Scientist: How does a binder hold a surface where positive charges sit right beside hydrophobic side chains and exposed backbone? That is the problem at this site on a type II toxin-antitoxin PemK/MazF family toxin from Weissella.

The target sequence is: MNSDYVPEKGDIVLVDFSPSRGEEIAKRRPAVVLSTPGYYLTSGLVIVVPITHATNNRLRDTFIPFETDADVDGLINPFQVRSMSVKGRHIAYAGGQVDENTLNQVFQFLDFALDR

The starting nanobody is: QVQLQESGGGLVMTGGSLRLSCAVSGRSFNDYDFAWFRQAPGKEREFVSGMEGDDWPTYSADSVKDRFTISRDKTKNTVYLQMNSLKPEDTAVYYCAAAIDDIDTSISDIGNYDYWGQGTQVTVSS

This is the structural model for those sequences.
Amino acid sequence: MNSDYVPEKGDIVLVDFSPSRGEEIAKRRPAVVLSTPGYYLTSGLVIVVPITHATNNRLRDTFIPFETDADVDGLINPFQVRSMSVKGRHIAYAGGQVDENTLNQVFQFLDFALDR
Amino acid sequence: QVQLQESGGGLVMTGGSLRLSCAVSGRSFNDYDFAWFRQAPGKEREFVSGMEGDDWPTYSADSVKDRFTISRDKTKNTVYLQMNSLKPEDTAVYYCAAAIDDIDTSISDIGNYDYWGQGTQVTVSS
Repeated sequence: MNSDYVPEKGDIVLVDFSPSRGEEIAKRRPAVVLSTPGYYLTSGLVIVVPITHATNNRLRDTFIPFETDADVDGLINPFQVRSMSVKGRHIAYAGGQVDENTLNQVFQFLDFALDR
Repeated sequence: QVQLQESGGGLVMTGGSLRLSCAVSGRSFNDYDFAWFRQAPGKEREFVSGMEGDDWPTYSADSVKDRFTISRDKTKNTVYLQMNSLKPEDTAVYYCAAAIDDIDTSISDIGNYDYWGQGTQVTVSS
């Protein structure tokens, strides 16, 4: 919702994940930006992976830990990568980033998923 | 499987407060979204307040925003609804509900909730 914000790789953002339908209330969760500023400037979209606190998910051992200065904790769930509208999902910067090593781990997961 | 049992309902005067409890048994407490719904006589069951199982932000219907607060105690496996500044229109059976966490679902959509308590009556008198 900040029209001056241009998402860049590693940013932690807040995202409305469920579609808004009239009076329904969307879940709003943090996510890590994977896409470049150019991707956003061209498309209005951002590619993200959500952050979760799930402790008993059967895939939890594959989720990626991270550190950040933002007031956000949890694990990155790389199975749920999304391309989402910044405007339509009310995406806002959360005040911090994940480090490059964390970001590389997410990309390695995606390389594995895409056989690259 | 998860089982839910509400308690704490009763008669309260307008302007009063009440705290509902929802005891949760079964699987891991943290894997579920929880919500309170209510149903007044002759009306459809409606969303009151909800929380995701992992201590993400809480959510409330506009009609109860700033008056009702959902919370939880992980050590007791209990979800709470603190109801302040109660009004006669808050009179209803209050239900606790749970659903396995799914980031793509609305917290307020009754159709997403698979597990329900039996309800507890709250009556607010003038």

Colleague: Nothing here is measured; structures and outcomes alike are computed. Numbering is sequential along each chain, with no antibody scheme. The starting binder meets target Lys27, Arg29 and Arg82 with acidic side chains, while its CDR3 runs along the target loop around Ile25.

Scientist: What does tyrosine in place of Asp54 do in the binder's CDR2?

Colleague: Predicted binding is weaker than for the starting design. Asp54 rests against target His53 and hydrogen-bonds to it through its backbone. A bulky ring may disturb that fit, but the variant has no reliable pose to confirm it.

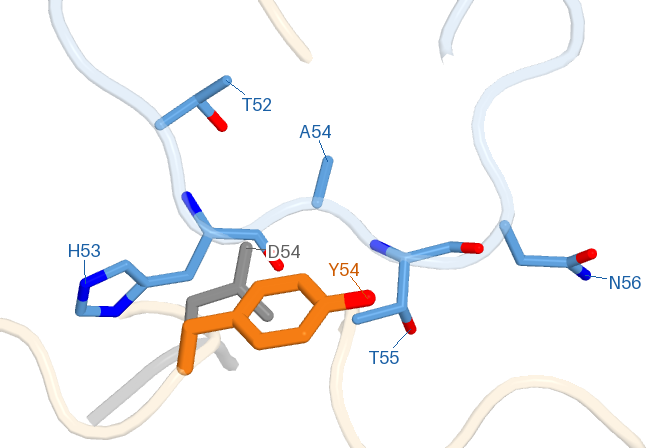
Tyrosine in place of Asp54 is overlaid on the earlier pose near target His53, with the old side chain gray, the new one orange and target residues blue. In every panel, a dashed line is a polar contact in that particular model; the discussion ignores those that don't recur across predictions.

Scientist: And aspartate in place of Glu52, also in CDR2?

Colleague: That design underperforms the start by a wide margin in silico. Glu52 lies against target Lys27 and Arg29, forming a salt bridge with the arginine. Aspartate keeps the charge but is a carbon shorter. Reach may matter in this particular sequence, though the new contacts are uncertain.

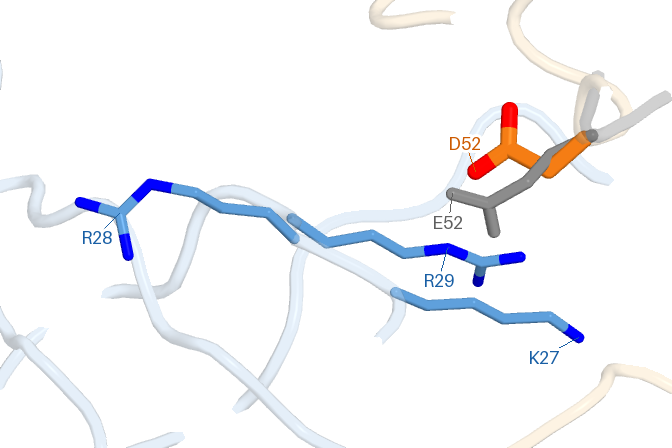
Aspartate in place of Glu52 is overlaid on the earlier pose beside target Lys27 and Arg29.

Scientist: What about glutamine in place of Asp54 with tyrosine in place of Asp104?

Colleague: Predicted affinity is much lower, and no dependable pose emerges. Asp104 in CDR3 forms a salt bridge with target Arg82, which tyrosine cannot replace. Glutamine may also upset the contact with target His53, so neither edit takes the blame alone.

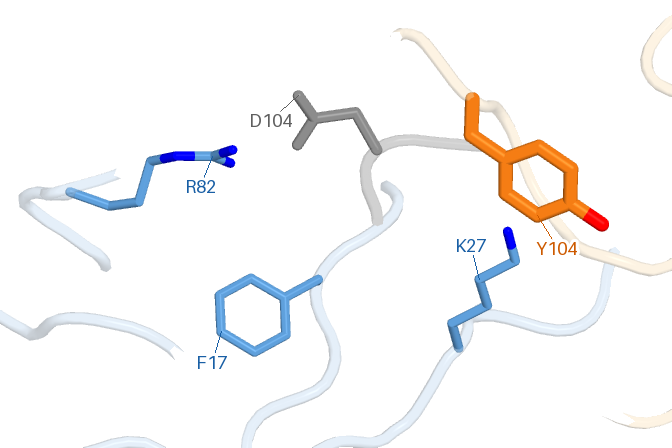
Tyrosine in place of Asp104 is overlaid on the earlier pose near target Phe17 and Arg82.

Scientist: How does phenylalanine in place of Ile107 fare in CDR3?

Colleague: Predicted binding is sharply reduced, so the start remains the current lead. Ile107 nestles against target Ile25 and Lys27 and shares a backbone-to-backbone hydrogen bond with that Ile25. The variant cannot be placed reliably, but a rigid ring could push the backbones apart.

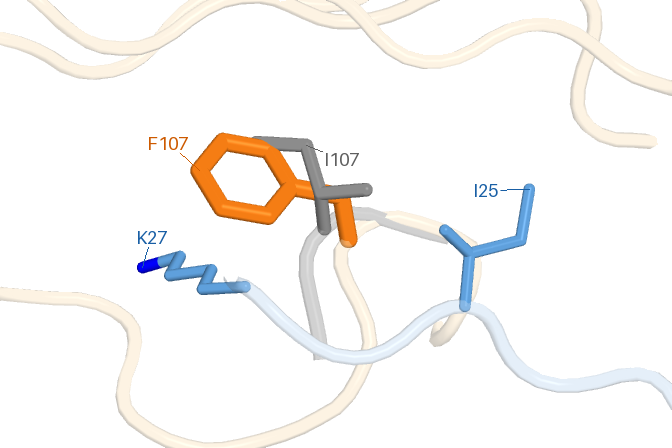
Phenylalanine in place of Ile107 is overlaid on the earlier pose beside target Ile25 and Lys27.

Scientist: Suppose CDR3 takes valine in place of Thr105 and proline in place of Ser106?

Colleague: Predicted binding is improved, and this design becomes the current lead. Thr105's hydrogen bond to target Lys27 gives way to a glancing contact from valine. Proline loses serine's hydrogen bond to the backbone of target Ile25, but keeps contact with target Glu24 and adds target Ser18. Extra packing or a stiffer loop may outweigh the lost bonds, though the two edits' effects cannot be separated.

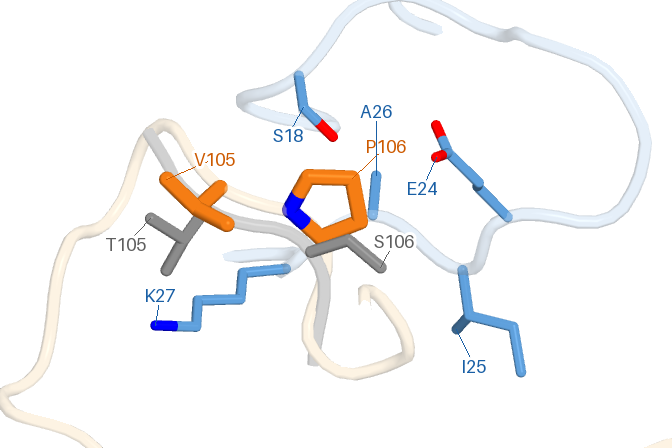
Valine in place of Thr105 and proline in place of Ser106 appear with target Ser18, Glu24, Ile25 and Lys27.

Scientist: From there, what about tyrosine in place of both Asn30 and Ile107?

Colleague: Predicted affinity falls far below the current lead's, with no trustworthy pose. Asn30 in CDR1 has no lasting target contact, whereas Ile107 fits against target Ile25 and Lys27. Crowding at 107 would agree with the phenylalanine result, but either edit could contribute.

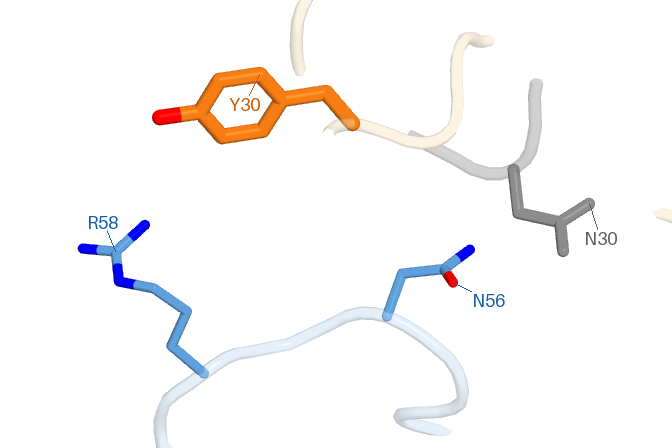
Tyrosine in place of Asn30 is overlaid on the earlier pose near target Asn56 and Arg58.

Scientist: And serine in place of Asp31 with leucine in place of Trp56?

Colleague: Predicted binding is much weaker. In CDR2, Trp56 spreads across target Arg29, Pro30, Ile51, Thr52 and His53, while leucine reaches only the arginine. In CDR1, serine keeps the contact with target Asn56 and adds hydrogen bonds to its backbone and to target Thr55. The CDR3 backbone also gains bonds to target Ser18. Perhaps these gains cannot repay the lost aromatic surface.

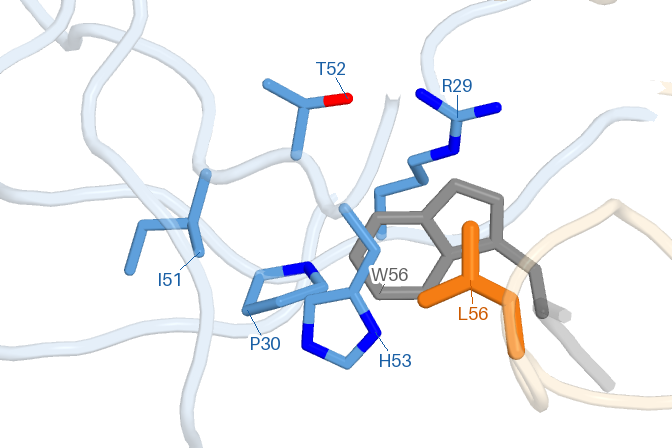
Leucine in place of Trp56 appears with target Arg29, Pro30, Ile51, Thr52 and His53.

Scientist: What does arginine in place of Ile103 do?

Colleague: It heavily underperforms in silico. This CDR3 isoleucine sits against target Phe17 and Arg29. Arginine's placement is unresolved, but it would bring a long, positive side chain to a nonpolar contact bordered by positive charge.

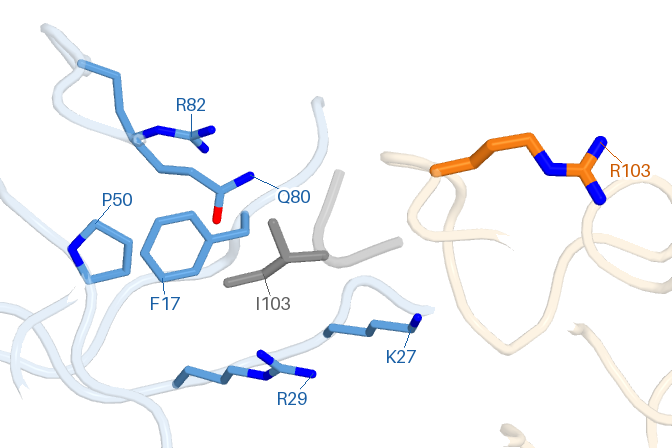
Arginine in place of Ile103 is overlaid on the earlier pose near target Phe17, Arg29 and Pro50.

Scientist: How about glutamate in place of Ser108, further along CDR3?

Colleague: Predicted affinity is far lower. Both residues touch target Ile25, but glutamate loses serine's hydrogen bond to its backbone. That loss, and possibly repulsion from target Glu23 and Glu24, may outweigh a new bond from the binder's Val105 backbone to target Lys27.

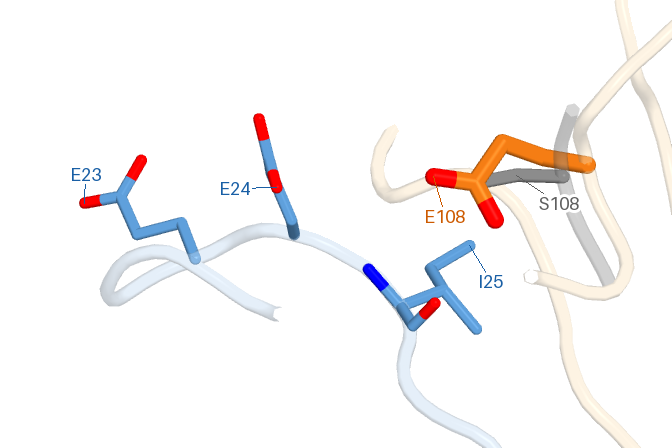
Glutamate in place of Ser108 appears with target Glu23, Glu24 and Ile25.

Scientist: And threonine in place of Asp104?

Colleague: Predicted binding is greatly reduced, and the pose is uncertain. Neutral threonine cannot keep the salt bridge to target Arg82, which suggests that this charge pair matters.

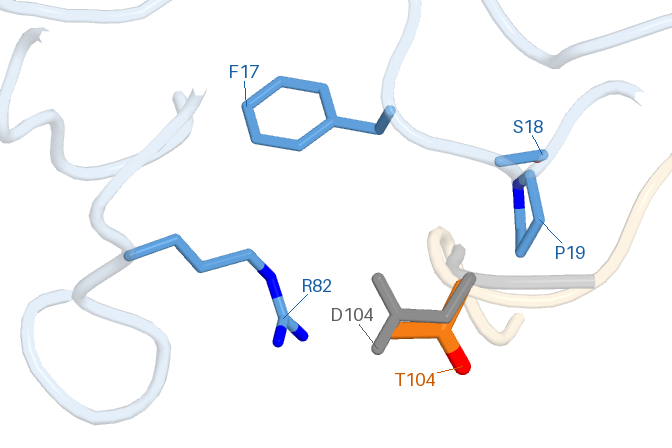
Threonine in place of Asp104 appears with target Phe17, Ser18, Pro19 and Arg82.

Scientist: What happens with threonine in place of Asp55 in CDR2?

Colleague: The design underperforms the current lead in silico. Asp55 only grazes target His53, while threonine touches and hydrogen-bonds to target Asp73. However, the binder's Asp54 loses its backbone bond to target His53, so the new contact may cost the loop a more useful position.

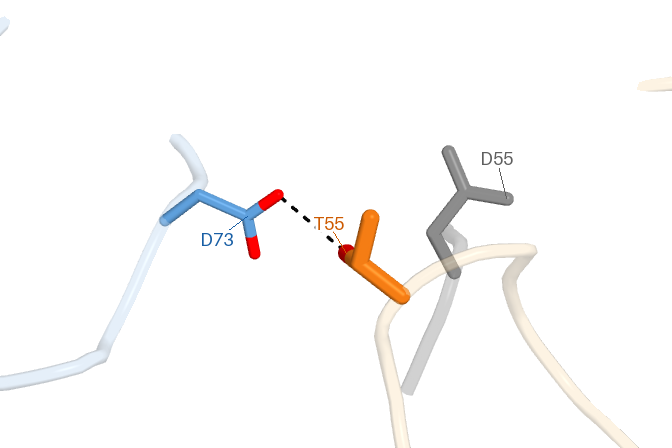
Threonine in place of Asp55 appears near target Asp73, with the old binder overlaid on the new pose.

Scientist: What of glycine in place of Asp33 with lysine in place of Ile103?

Colleague: Predicted binding is far weaker, without a settled pose. Glycine removes CDR1's salt bridge to target Lys27, and lysine puts positive charge where isoleucine meets target Phe17 and Arg29. Either could be costly.

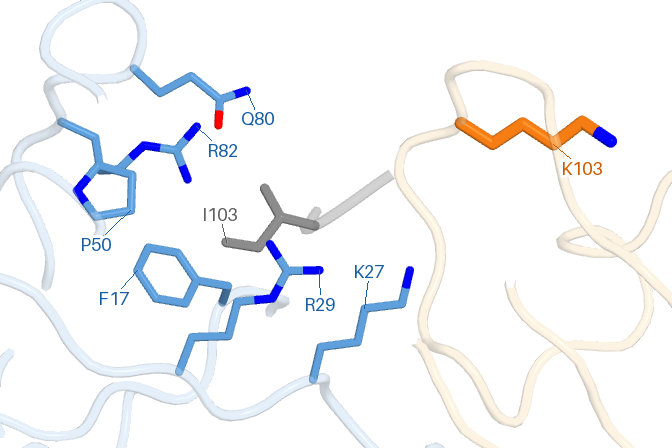
Lysine in place of Ile103 is overlaid on the earlier pose near target Phe17, Lys27 and Arg29.

Scientist: And the opposite charge, aspartate in place of Ile103?

Colleague: Predicted affinity is again much lower. An acid might seem suited to target Arg29, but it is a poor partner for the ring of target Phe17. There is no clear pose, yet losses with both charges suggest a need for hydrophobic packing.

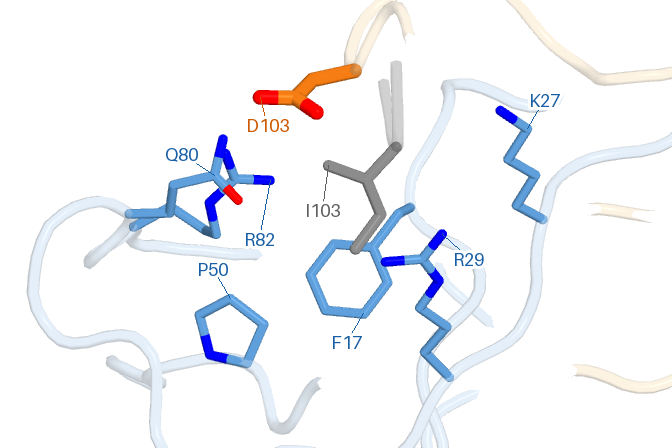
Aspartate in place of Ile103 is overlaid on the earlier pose near target Phe17, Arg29 and Arg82.

Scientist: How do asparagine in place of Ser28 and lysine in place of Asp104 fare?

Colleague: Together they underperform badly in silico and leave the pose in doubt. Ser28 in CDR1 merely brushes target Asn56. Lysine reverses the charge facing target Arg82, making repulsion a plausible cause, though it is not isolated here.

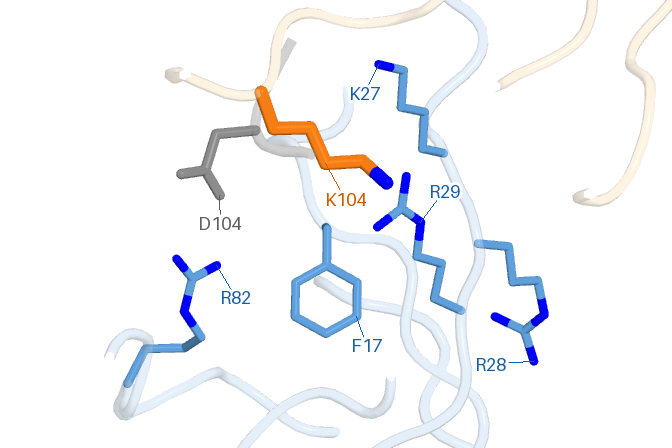
Lysine in place of Asp104 is overlaid on the earlier pose near target Lys27, Arg29 and Arg82.

Scientist: What about serine in place of Asn30 with glutamate in place of Ile103?

Colleague: Predicted binding is steeply reduced, and the new contacts are unclear. Asn30 has no stable contact to lose. Glutamate probably spoils the packing against target Phe17, as other charged residues seem to, although serine may contribute.

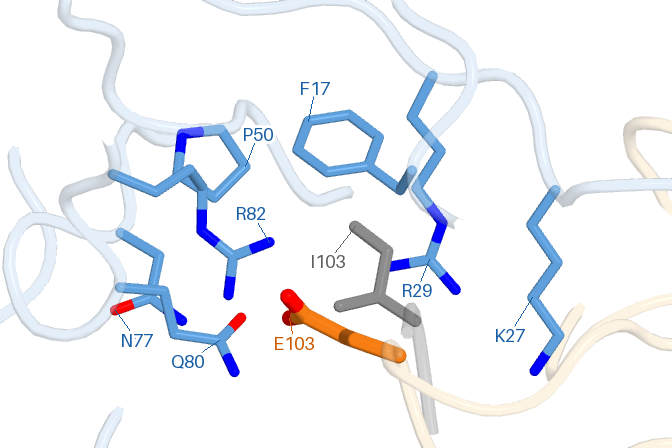
Glutamate in place of Ile103 is overlaid on the earlier pose near target Phe17, Arg29 and Pro50.

Scientist: What does aspartate in place of Glu52 do now that the binder carries Val105 and Pro106?

Colleague: Predicted binding is much stronger, making this the current lead. Aspartate keeps the salt bridge to target Arg29 and the contact with target Lys27, but no longer presses against the arginine. The binder's Asp54 now settles against target Arg29 and Thr52, and its Asp31 against target Ala54. The shorter acid may let these loops sit closer. The same edit underperforms in silico in the starting sequence, so its value appears to depend on the CDR3 edits, though the contacts do not show how.

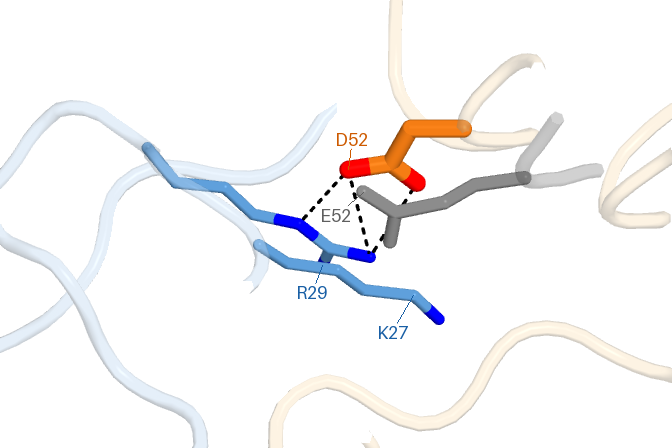
Aspartate in place of Glu52 appears with target Lys27 and Arg29.

Scientist: And threonine in place of Asp104 on this design?

Colleague: Predicted affinity is far lower here too. The salt bridge disappears, and threonine only skims target Phe17, Ser18, Pro19 and Arg82. Such light contacts apparently cannot replace the charge pair.

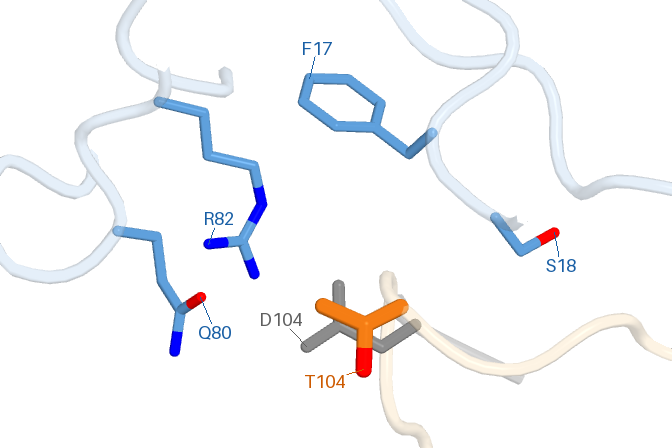
Threonine in place of Asp104 appears with target Phe17, Ser18, Gln80 and Arg82.

Scientist: What about serine in place of Asn30 with glutamate in place of Asp52?

Colleague: That design greatly underperforms the current lead in silico. Either residue at 30 scarcely reaches target Thr55 and Asn56. Glutamate keeps the salt bridge to target Arg29, but the binder's Asp54 loses its packing there. Binder Asp31 loses contact with target Ala54 and a bond to the backbone of target Asn56, although binder Ser28 gains a bond to that asparagine. This fits the longer acid holding the loops away, without excluding an effect of serine.

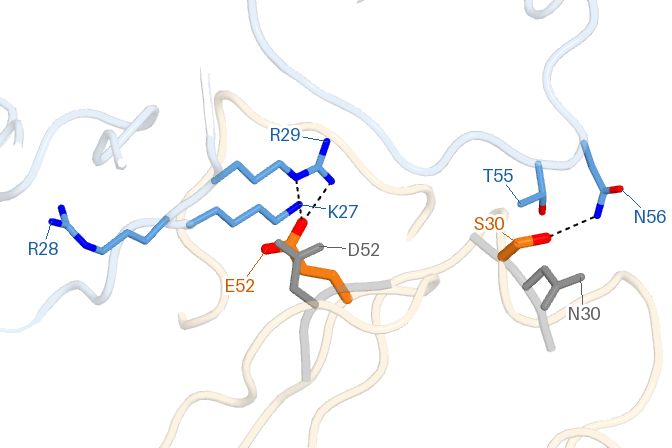
Glutamate in place of Asp52 and serine in place of Asn30 appear with target Lys27, Arg29, Thr55 and Asn56.

Scientist: Which design is best overall?

Colleague: The one with aspartate in place of Glu52, valine in place of Thr105 and proline in place of Ser106. Its predicted binding is far stronger than the start's, and its interface is modelled with confidence.

Its sequence is: QVQLQESGGGLVMTGGSLRLSCAVSGRSFNDYDFAWFRQAPGKEREFVSGMDGDDWPTYSADSVKDRFTISRDKTKNTVYLQMNSLKPEDTAVYYCAAAIDDIDVPISDIGNYDYWGQGTQVTVSS

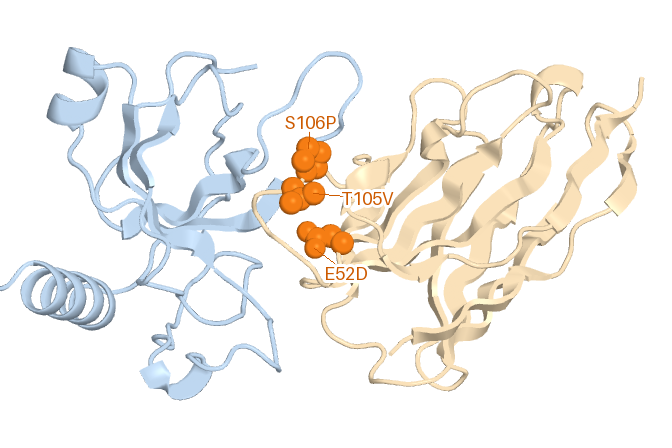
The whole final complex shows the target in pale blue and the binder in pale orange, with side chains that differ from the start as orange spheres.

Scientist: So what does this target want from a binder?

Colleague: The predictions favor acids facing its positive charges: binder Asp33 and Asp101 at target Lys27, binder Asp52, Asp54 and Asp101 at target Arg29, and binder Asp104 at target Arg82. The shorter acid at 52 is favored when Val105 and Pro106 accompany it. Aliphatic side chains suit the spaces between, with binder Ile103 against target Phe17 and Pro50, and binder Ile107 against target Ile25, whose backbone also bonds to the binder's small, polar Ser108. At the edge, binder Asp31 hydrogen-bonds to target Thr55 and Asn56.

On the binder, the predictions argue against charge at 103, aromatic rings at 54 or 107, threonine at 55, glutamate at 108 and losing the acid at 104. Keeping Trp56 is a less certain preference, since it is never edited alone and is not among the final contacts.